Engineer: The target is an archaeal thioredoxin family protein: MTKPKVTVFTMPQCPKCPAAKELVKQVGESLDIDIEEVDIKEDMVKGLQFGVASTPSVAVNEKLISRGEVPDREELIAQIKRAIG

The starting antibody Fv, numbered sequentially along each chain, is: VH: EVQLVESGGGLVKPGGSLKLSCAASGFNFSESAMSWVRQSPEKRLEWVATIWIAFNIEYYPDSVKGRFTISRDNAKNTLYLQMSSLRSDDTAIYYCTRLEKLLSGLTYWGQGTILTVSS VL: DIVVTQSPKFMSTSAGDRVSITCKARQDVGNNVNWYQQKPGQSPKLLIYRAKTRDTGVPDRFTGSGSGTDFTLTISSVQSEDVADYFCQQLGKELLTFGAGTKLELK

Analyst: All structures and effects of mutations here are inferred from computational predictions, not measured.

Engineer: Do light Asn32Thr and Gly92Glu compromise predicted binding relative to the starting design?

Analyst: No, the candidate roughly matches it, so the start is retained. Light Asn32 hydrogen-bonds to target Gln49, whereas threonine only grazes that residue and Val45. Light position 92 stays at the fringe of target Val45, and heavy Phe55 gains contact with target Val52.

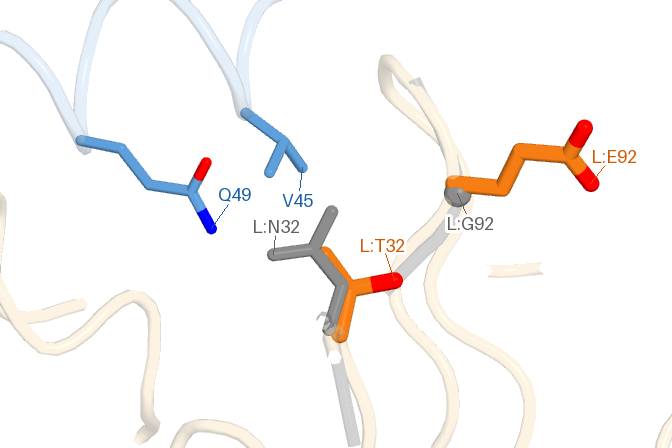
Light Asn32Thr and Gly92Glu near target Val45 and Gln49, with old side chains gray, new ones orange and target residues blue. These views use one predicted model apiece and draw its polar contacts as dashes; the text counts only contacts that most of the models share.

Engineer: Where does a candidate with heavy Ile57Tyr, heavy Ser104Thr and light Lys93His stand in predicted binding?

Analyst: Far behind the start. Originally, heavy Ile57 rests against target Met11, Ile40 and Lys41, heavy Ser104 hydrogen-bonds to target Gln49, and light Lys93 pairs its backbone with target Met44 and Val45. The mutant cannot be placed reliably on the target, so the cause stays unclear.

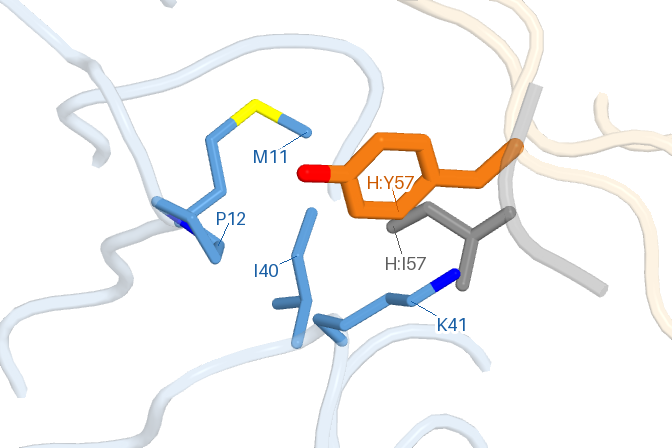
Heavy Ile57Tyr with target Met11, Pro12, Ile40 and Lys41.

Engineer: Suppose heavy Lys101Phe is present. Is the antibody expected to be a poorer binder?

Analyst: Yes, a poorer one. The ring keeps lysine's contact with target Leu48 and adds Val52, but light Lys93 loses its backbone hydrogen bond to target Val45. The extra nonpolar contact may come at the expense of fit elsewhere.

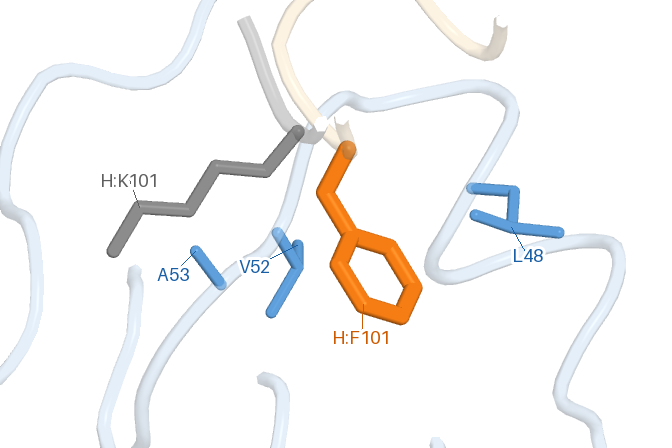
Heavy Lys101Phe near target Leu48, Val52 and Ala53, with the old binder laid onto the new pose.

Engineer: Do light Arg50Glu, Leu91Ala and Leu96Arg reduce predicted binding?

Analyst: Yes, sharply, and no dependable bound arrangement emerges. Beforehand, light Leu91 sits against target Val45, while light Arg50 and Leu96 skim target Gln49 and Met44, respectively. Trimming one leucine and replacing another with a charge plausibly suits this nonpolar patch badly, though the three mutations cannot be separated.

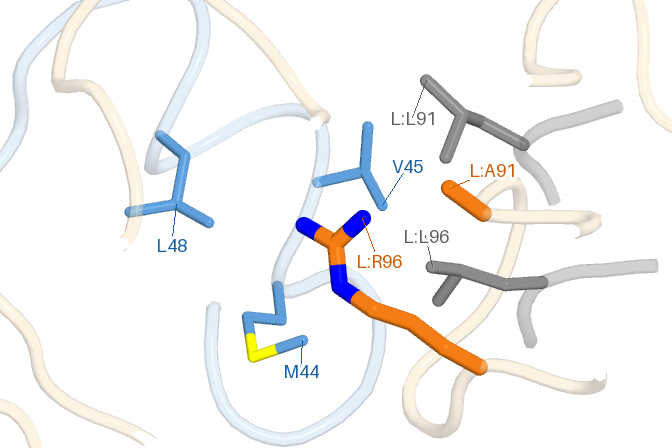
Light Leu96Arg and Leu91Ala with target Met44, Val45 and Leu48.

Engineer: Is the modelled binding worse after heavy Phe55Val, heavy Ser104Thr and light Lys93His?

Analyst: Yes, it is worse. Heavy Phe55, in CDR-H2, spans target Met11, Ile40, Ala53, Ser54 and Thr55, while the smaller valine reaches only Met11 and Ser54. Heavy Thr104 touches target Gln49 without serine's hydrogen bond. New hydrogen bonds, including one from light His93 to target Asp43, apparently fail to compensate.

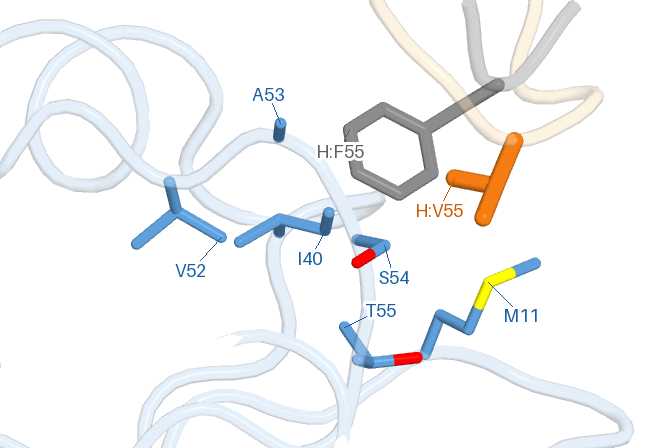
Heavy Phe55Val with target Met11, Ile40 and Val52 through Thr55.

Engineer: Is predicted binding enhanced by heavy Phe55Gly with light Gly92Ser?

Analyst: No, diminished. With no side chain, heavy Gly55 keeps none of the ring's contacts, and heavy Ser104 loses its hydrogen bond to target Gln49. Light position 92 only brushes target Val45 either way, making the missing ring the likelier cause.

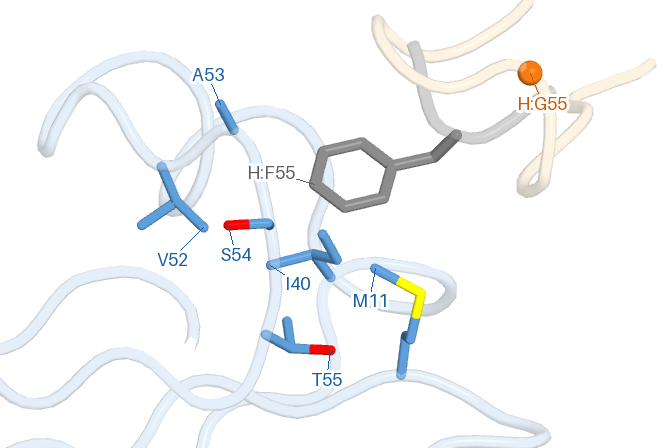
Heavy Phe55Gly with target Met11, Ile40 and Val52 through Thr55.

Engineer: Does heavy Leu99Glu compromise computed binding?

Analyst: Yes, severely. This CDR-H3 leucine lies against Met44 and Leu48 on the target's helix. Glutamate makes no lasting contact, and heavy Lys101 also lets go of target Leu48. A carboxylate is costly to remove from water, and these nonpolar side chains probably offer nothing in return.

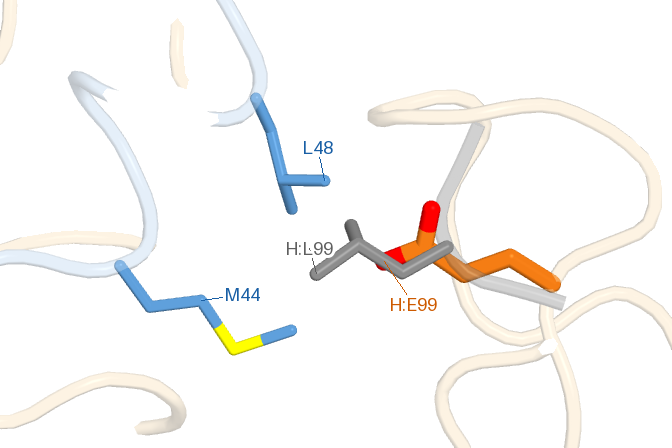
Heavy Leu99Glu with target Met44 and Leu48.

Engineer: Where do heavy Lys101Met and Ser104Pro leave predicted binding?

Analyst: Behind the start. Heavy position 101 trades target Leu48 for Ala53, while the proline gives up serine's hold on target Gln49 and only grazes Leu48. Light Asn32 loses its hydrogen bond to target Gln49, though the light Leu91 backbone gains one. Proline may reshape CDR-H3, but either mutation could be responsible.

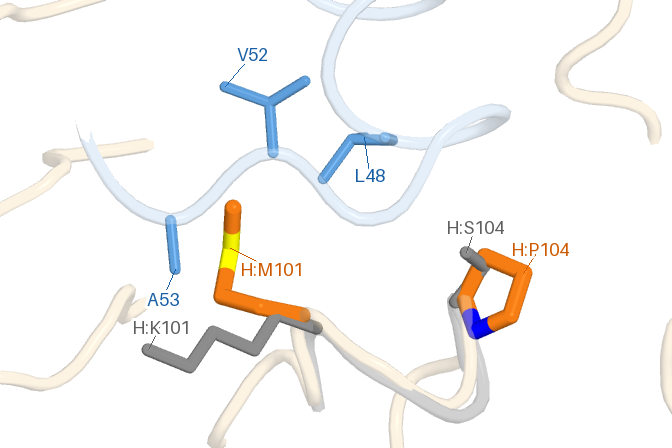
Heavy Lys101Met and Ser104Pro near target Leu48, Val52 and Ala53, with the old binder laid onto the new pose.

Engineer: Suppose the antibody carries heavy Phe55Arg and Leu102Val. Is it predicted to be a poorer binder?

Analyst: Yes, a poorer one. Arginine finds no stable contact where the ring sat, and valine loses leucine's faint touch on target Leu48. A flexible, charged side chain seems ill suited to the surface around target Met11 and Ile40, although its effect is not isolated.

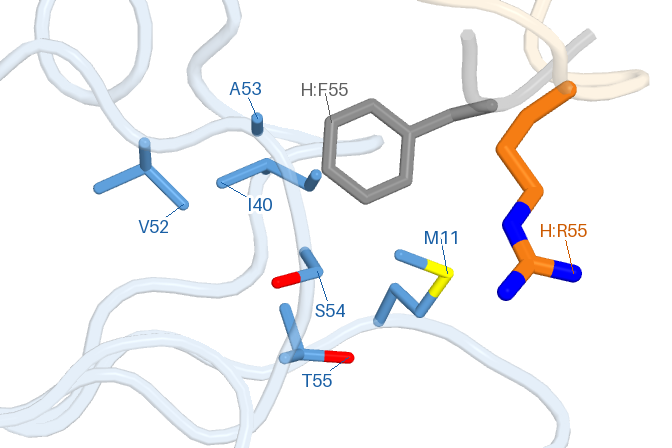
Heavy Phe55Arg with target Met11, Ile40 and Val52 through Thr55.

Engineer: Does heavy Ser104Gly reduce modelled binding?

Analyst: Yes, greatly. Both the packing and the hydrogen bond with target Gln49 disappear, as does the backbone bond from light Lys93 to target Val45. This position probably needs a side chain against the helix, and glycine may also loosen the loop.

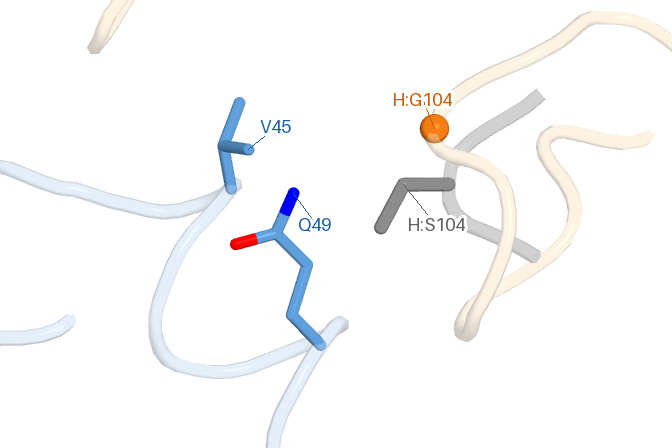
Heavy Ser104Gly with target Val45 and Gln49.

Engineer: Is the antibody expected to bind worse after light Glu94Ser and Leu96Met?

Analyst: No, it is expected to bind better, and this becomes the best design so far. Both CDR-L3 positions remain peripheral, 94 near target Lys41, Glu42 and Met44, and 96 near target Met44. Heavy Phe55 gains target Val52 while light Leu91 loses target Val45, so the contacts explain little. Removing a negative charge near target Glu42 might help.

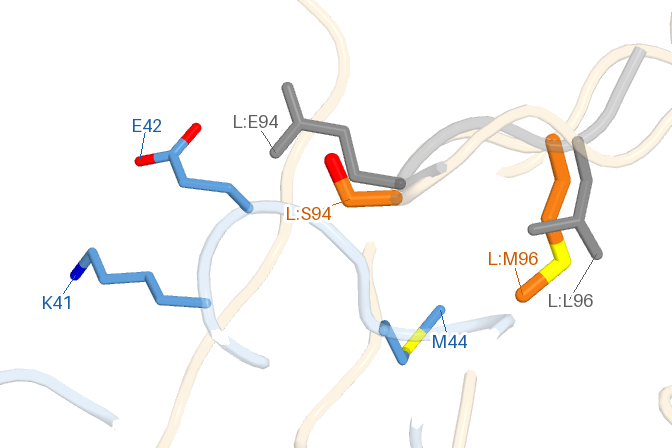
Light Glu94Ser and Leu96Met with target Lys41, Glu42 and Met44.

Engineer: On that background, is predicted binding enhanced by heavy Phe55Gly, heavy Ile57Leu and light Lys93Gly?

Analyst: No, diminished. The ring's contacts vanish again. Light Gly93 keeps the backbone bond to target Met44 but loses the one to Val45 and the packing against Asp43. Heavy Leu57 preserves isoleucine's contacts, so suspicion falls on the glycines.

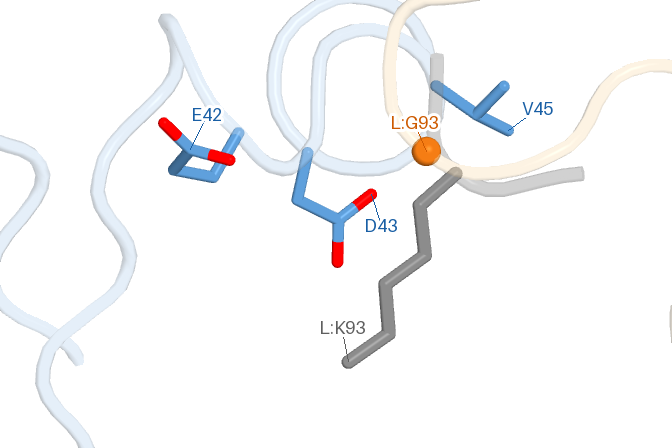
Light Lys93Gly with target Glu42, Asp43 and Val45.

Engineer: Does heavy Phe55His compromise predicted binding relative to the best design so far?

Analyst: Yes, severely. Histidine still meets target Met11 and Ser54 and hydrogen-bonds to the Thr55 backbone, but abandons Ile40, Val52 and Ala53. Heavy Leu99 also loses target Met44, and heavy Ser104 its bond to target Gln49. A smaller, polar ring apparently cannot replace broad hydrophobic coverage, even with a new hydrogen bond.

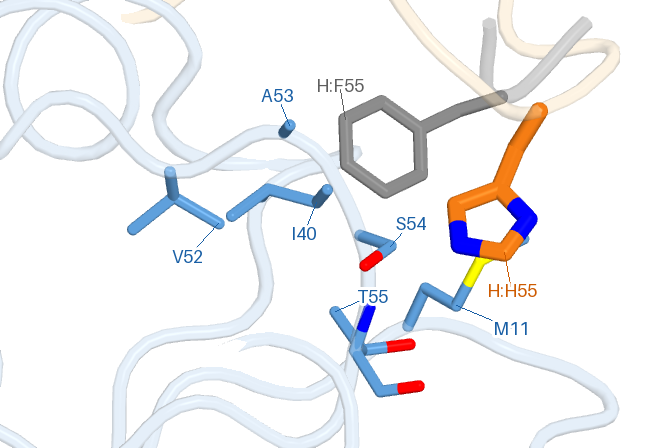
Heavy Phe55His with target Met11, Ile40 and Val52 through Thr55.

Engineer: Where does heavy Trp52Met with light Lys93Phe stand in computed binding?

Analyst: Far behind the best design so far. Heavy Trp52 bridges target Ile40, Met44, Gly47 and Leu48, while methionine reaches only Leu48. Nearby, heavy Phe55 loses target Ile40, Val52 and Ala53. Light Phe93 keeps lysine's contacts, which points toward the missing indole, perhaps a support for the whole CDR-H2 loop.

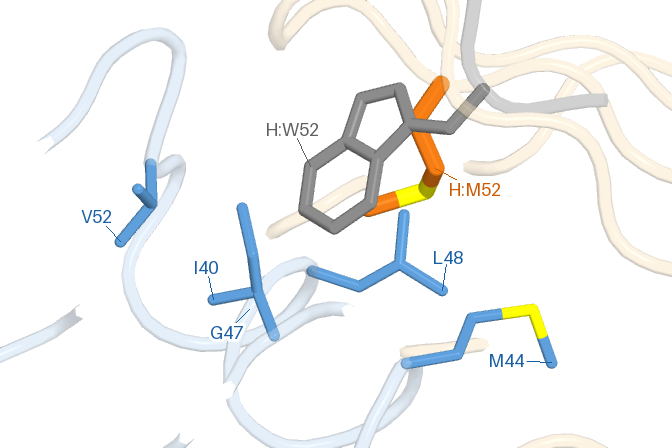
Heavy Trp52Met with target Ile40, Met44, Gly47, Leu48 and Val52.

Engineer: Suppose heavy Ile57Leu, heavy Leu102Tyr and light Leu95Ser are present. Is the prediction a poorer binder?

Analyst: No, a better one, and all three carry forward. Heavy Leu102 only skims the target, whereas tyrosine lies against target Phe50 and Gly51 and makes a backbone-to-backbone hydrogen bond with Leu48. Heavy Leu57 retains target Met11, Ile40 and Lys41, and light position 95 has no persistent contact either way. Tyrosine is the plausible contributor, but no candidate isolates it.

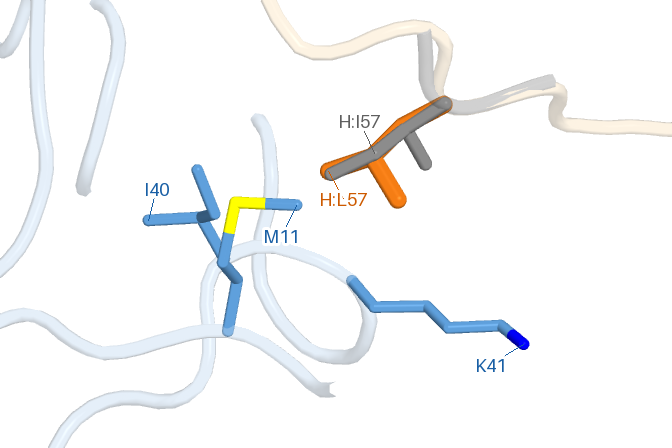
Heavy Ile57Leu with target Met11, Ile40 and Lys41.

Engineer: Does adding heavy Ser104Val reduce predicted binding?

Analyst: No, it increases it, giving a new best design so far. In this background serine only rests against target Gln49, without a hydrogen bond. Valine keeps that contact and adds target Val45 and Leu48. Its branched, nonpolar side chain probably fills out the fit against the helix.

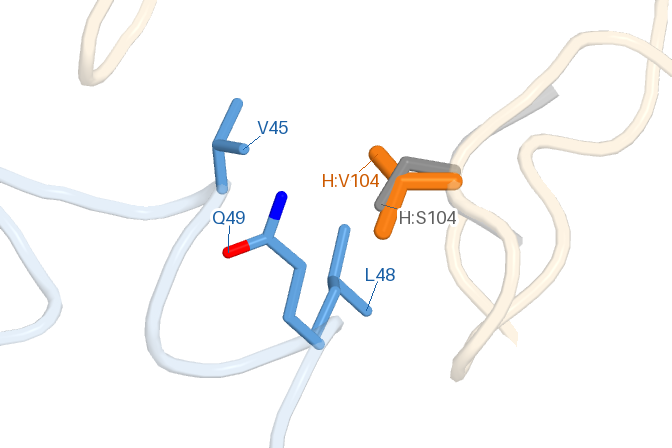
Heavy Ser104Val with target Val45, Leu48 and Gln49.

Engineer: Is modelled binding worse after heavy Thr50Phe, Phe55Leu and Tyr59Asp?

Analyst: Yes, much worse. Heavy Tyr59 hydrogen-bonds to the target Ile40 backbone and leans on Lys41 and Met44, while the short aspartate scarcely reaches Met44. Heavy Leu55 holds only target Ile40 and Ala53. Heavy position 50 still touches target Met44, but heavy Leu99 no longer does. Several losses probably add up.

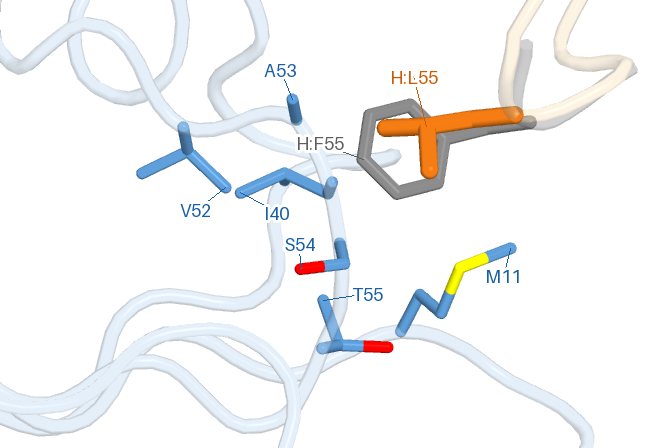
Heavy Phe55Leu with target Met11, Ile40 and Val52 through Thr55.

Engineer: Is predicted binding enhanced by heavy Lys101Phe with light Gly30Glu?

Analyst: No, essentially unaltered, so neither is kept. Phenylalanine firms up lysine's marginal contact with target Leu48, but heavy Phe55 loses target Val52, possibly an even trade. Light position 30 remains without regular contact.

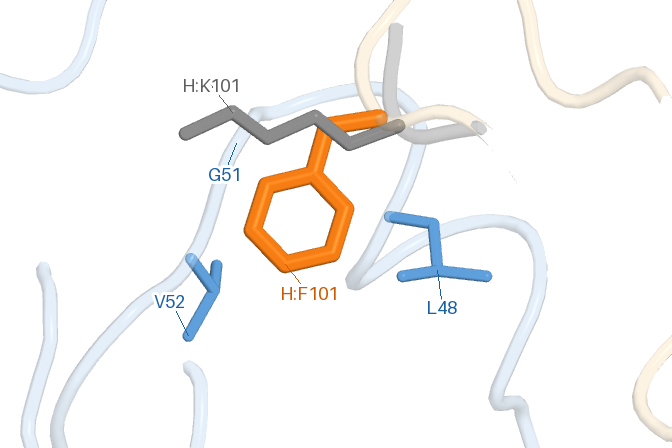
Heavy Lys101Phe with target Leu48, Gly51 and Val52.

Engineer: Which design is best overall?

Analyst: The one combining heavy Ile57Leu, Leu102Tyr and Ser104Val with light Glu94Ser, Leu95Ser and Leu96Met. Its interface is confidently modelled, and it is predicted to bind far better than the start: VH: EVQLVESGGGLVKPGGSLKLSCAASGFNFSESAMSWVRQSPEKRLEWVATIWIAFNLEYYPDSVKGRFTISRDNAKNTLYLQMSSLRSDDTAIYYCTRLEKYLVGLTYWGQGTILTVSS VL: DIVVTQSPKFMSTSAGDRVSITCKARQDVGNNVNWYQQKPGQSPKLLIYRAKTRDTGVPDRFTGSGSGTDFTLTISSVQSEDVADYFCQQLGKSSMTFGAGTKLELK

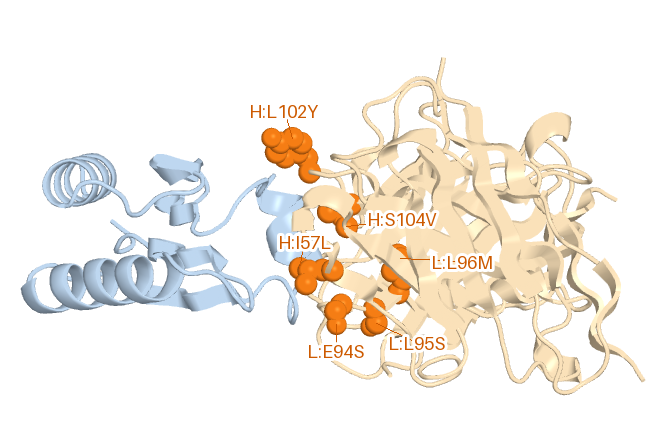
The whole final complex, with the target pale blue, the binder pale orange and side chains that differ from the start as orange spheres.

Engineer: What does this target want from a binder?

Analyst: The predictions favor broad nonpolar coverage of its helix and adjoining loops. In CDR-H2, that means heavy Trp52 across target Ile40, Met44 and Leu48, and heavy Phe55 over target Met11, Ile40 and Val52 through Ser54. Beside them belong leucine or isoleucine at heavy 57, and heavy Tyr59 bonding to the target Ile40 backbone.

In CDR-H3, they favor heavy Leu99 and Val104 against the helix, and probably heavy Tyr102 against target Phe50 and Gly51. Light Leu91 covers target Val45, and light position 93 supplies backbone bonds to target Met44 and Val45, which lysine, histidine and phenylalanine can all maintain.

They disfavor small or polar replacements for the CDR-H2 aromatics, glutamate at heavy 99 and glycine at heavy 104. An added contact or hydrogen bond seems to offer little when it disturbs the packing already in place.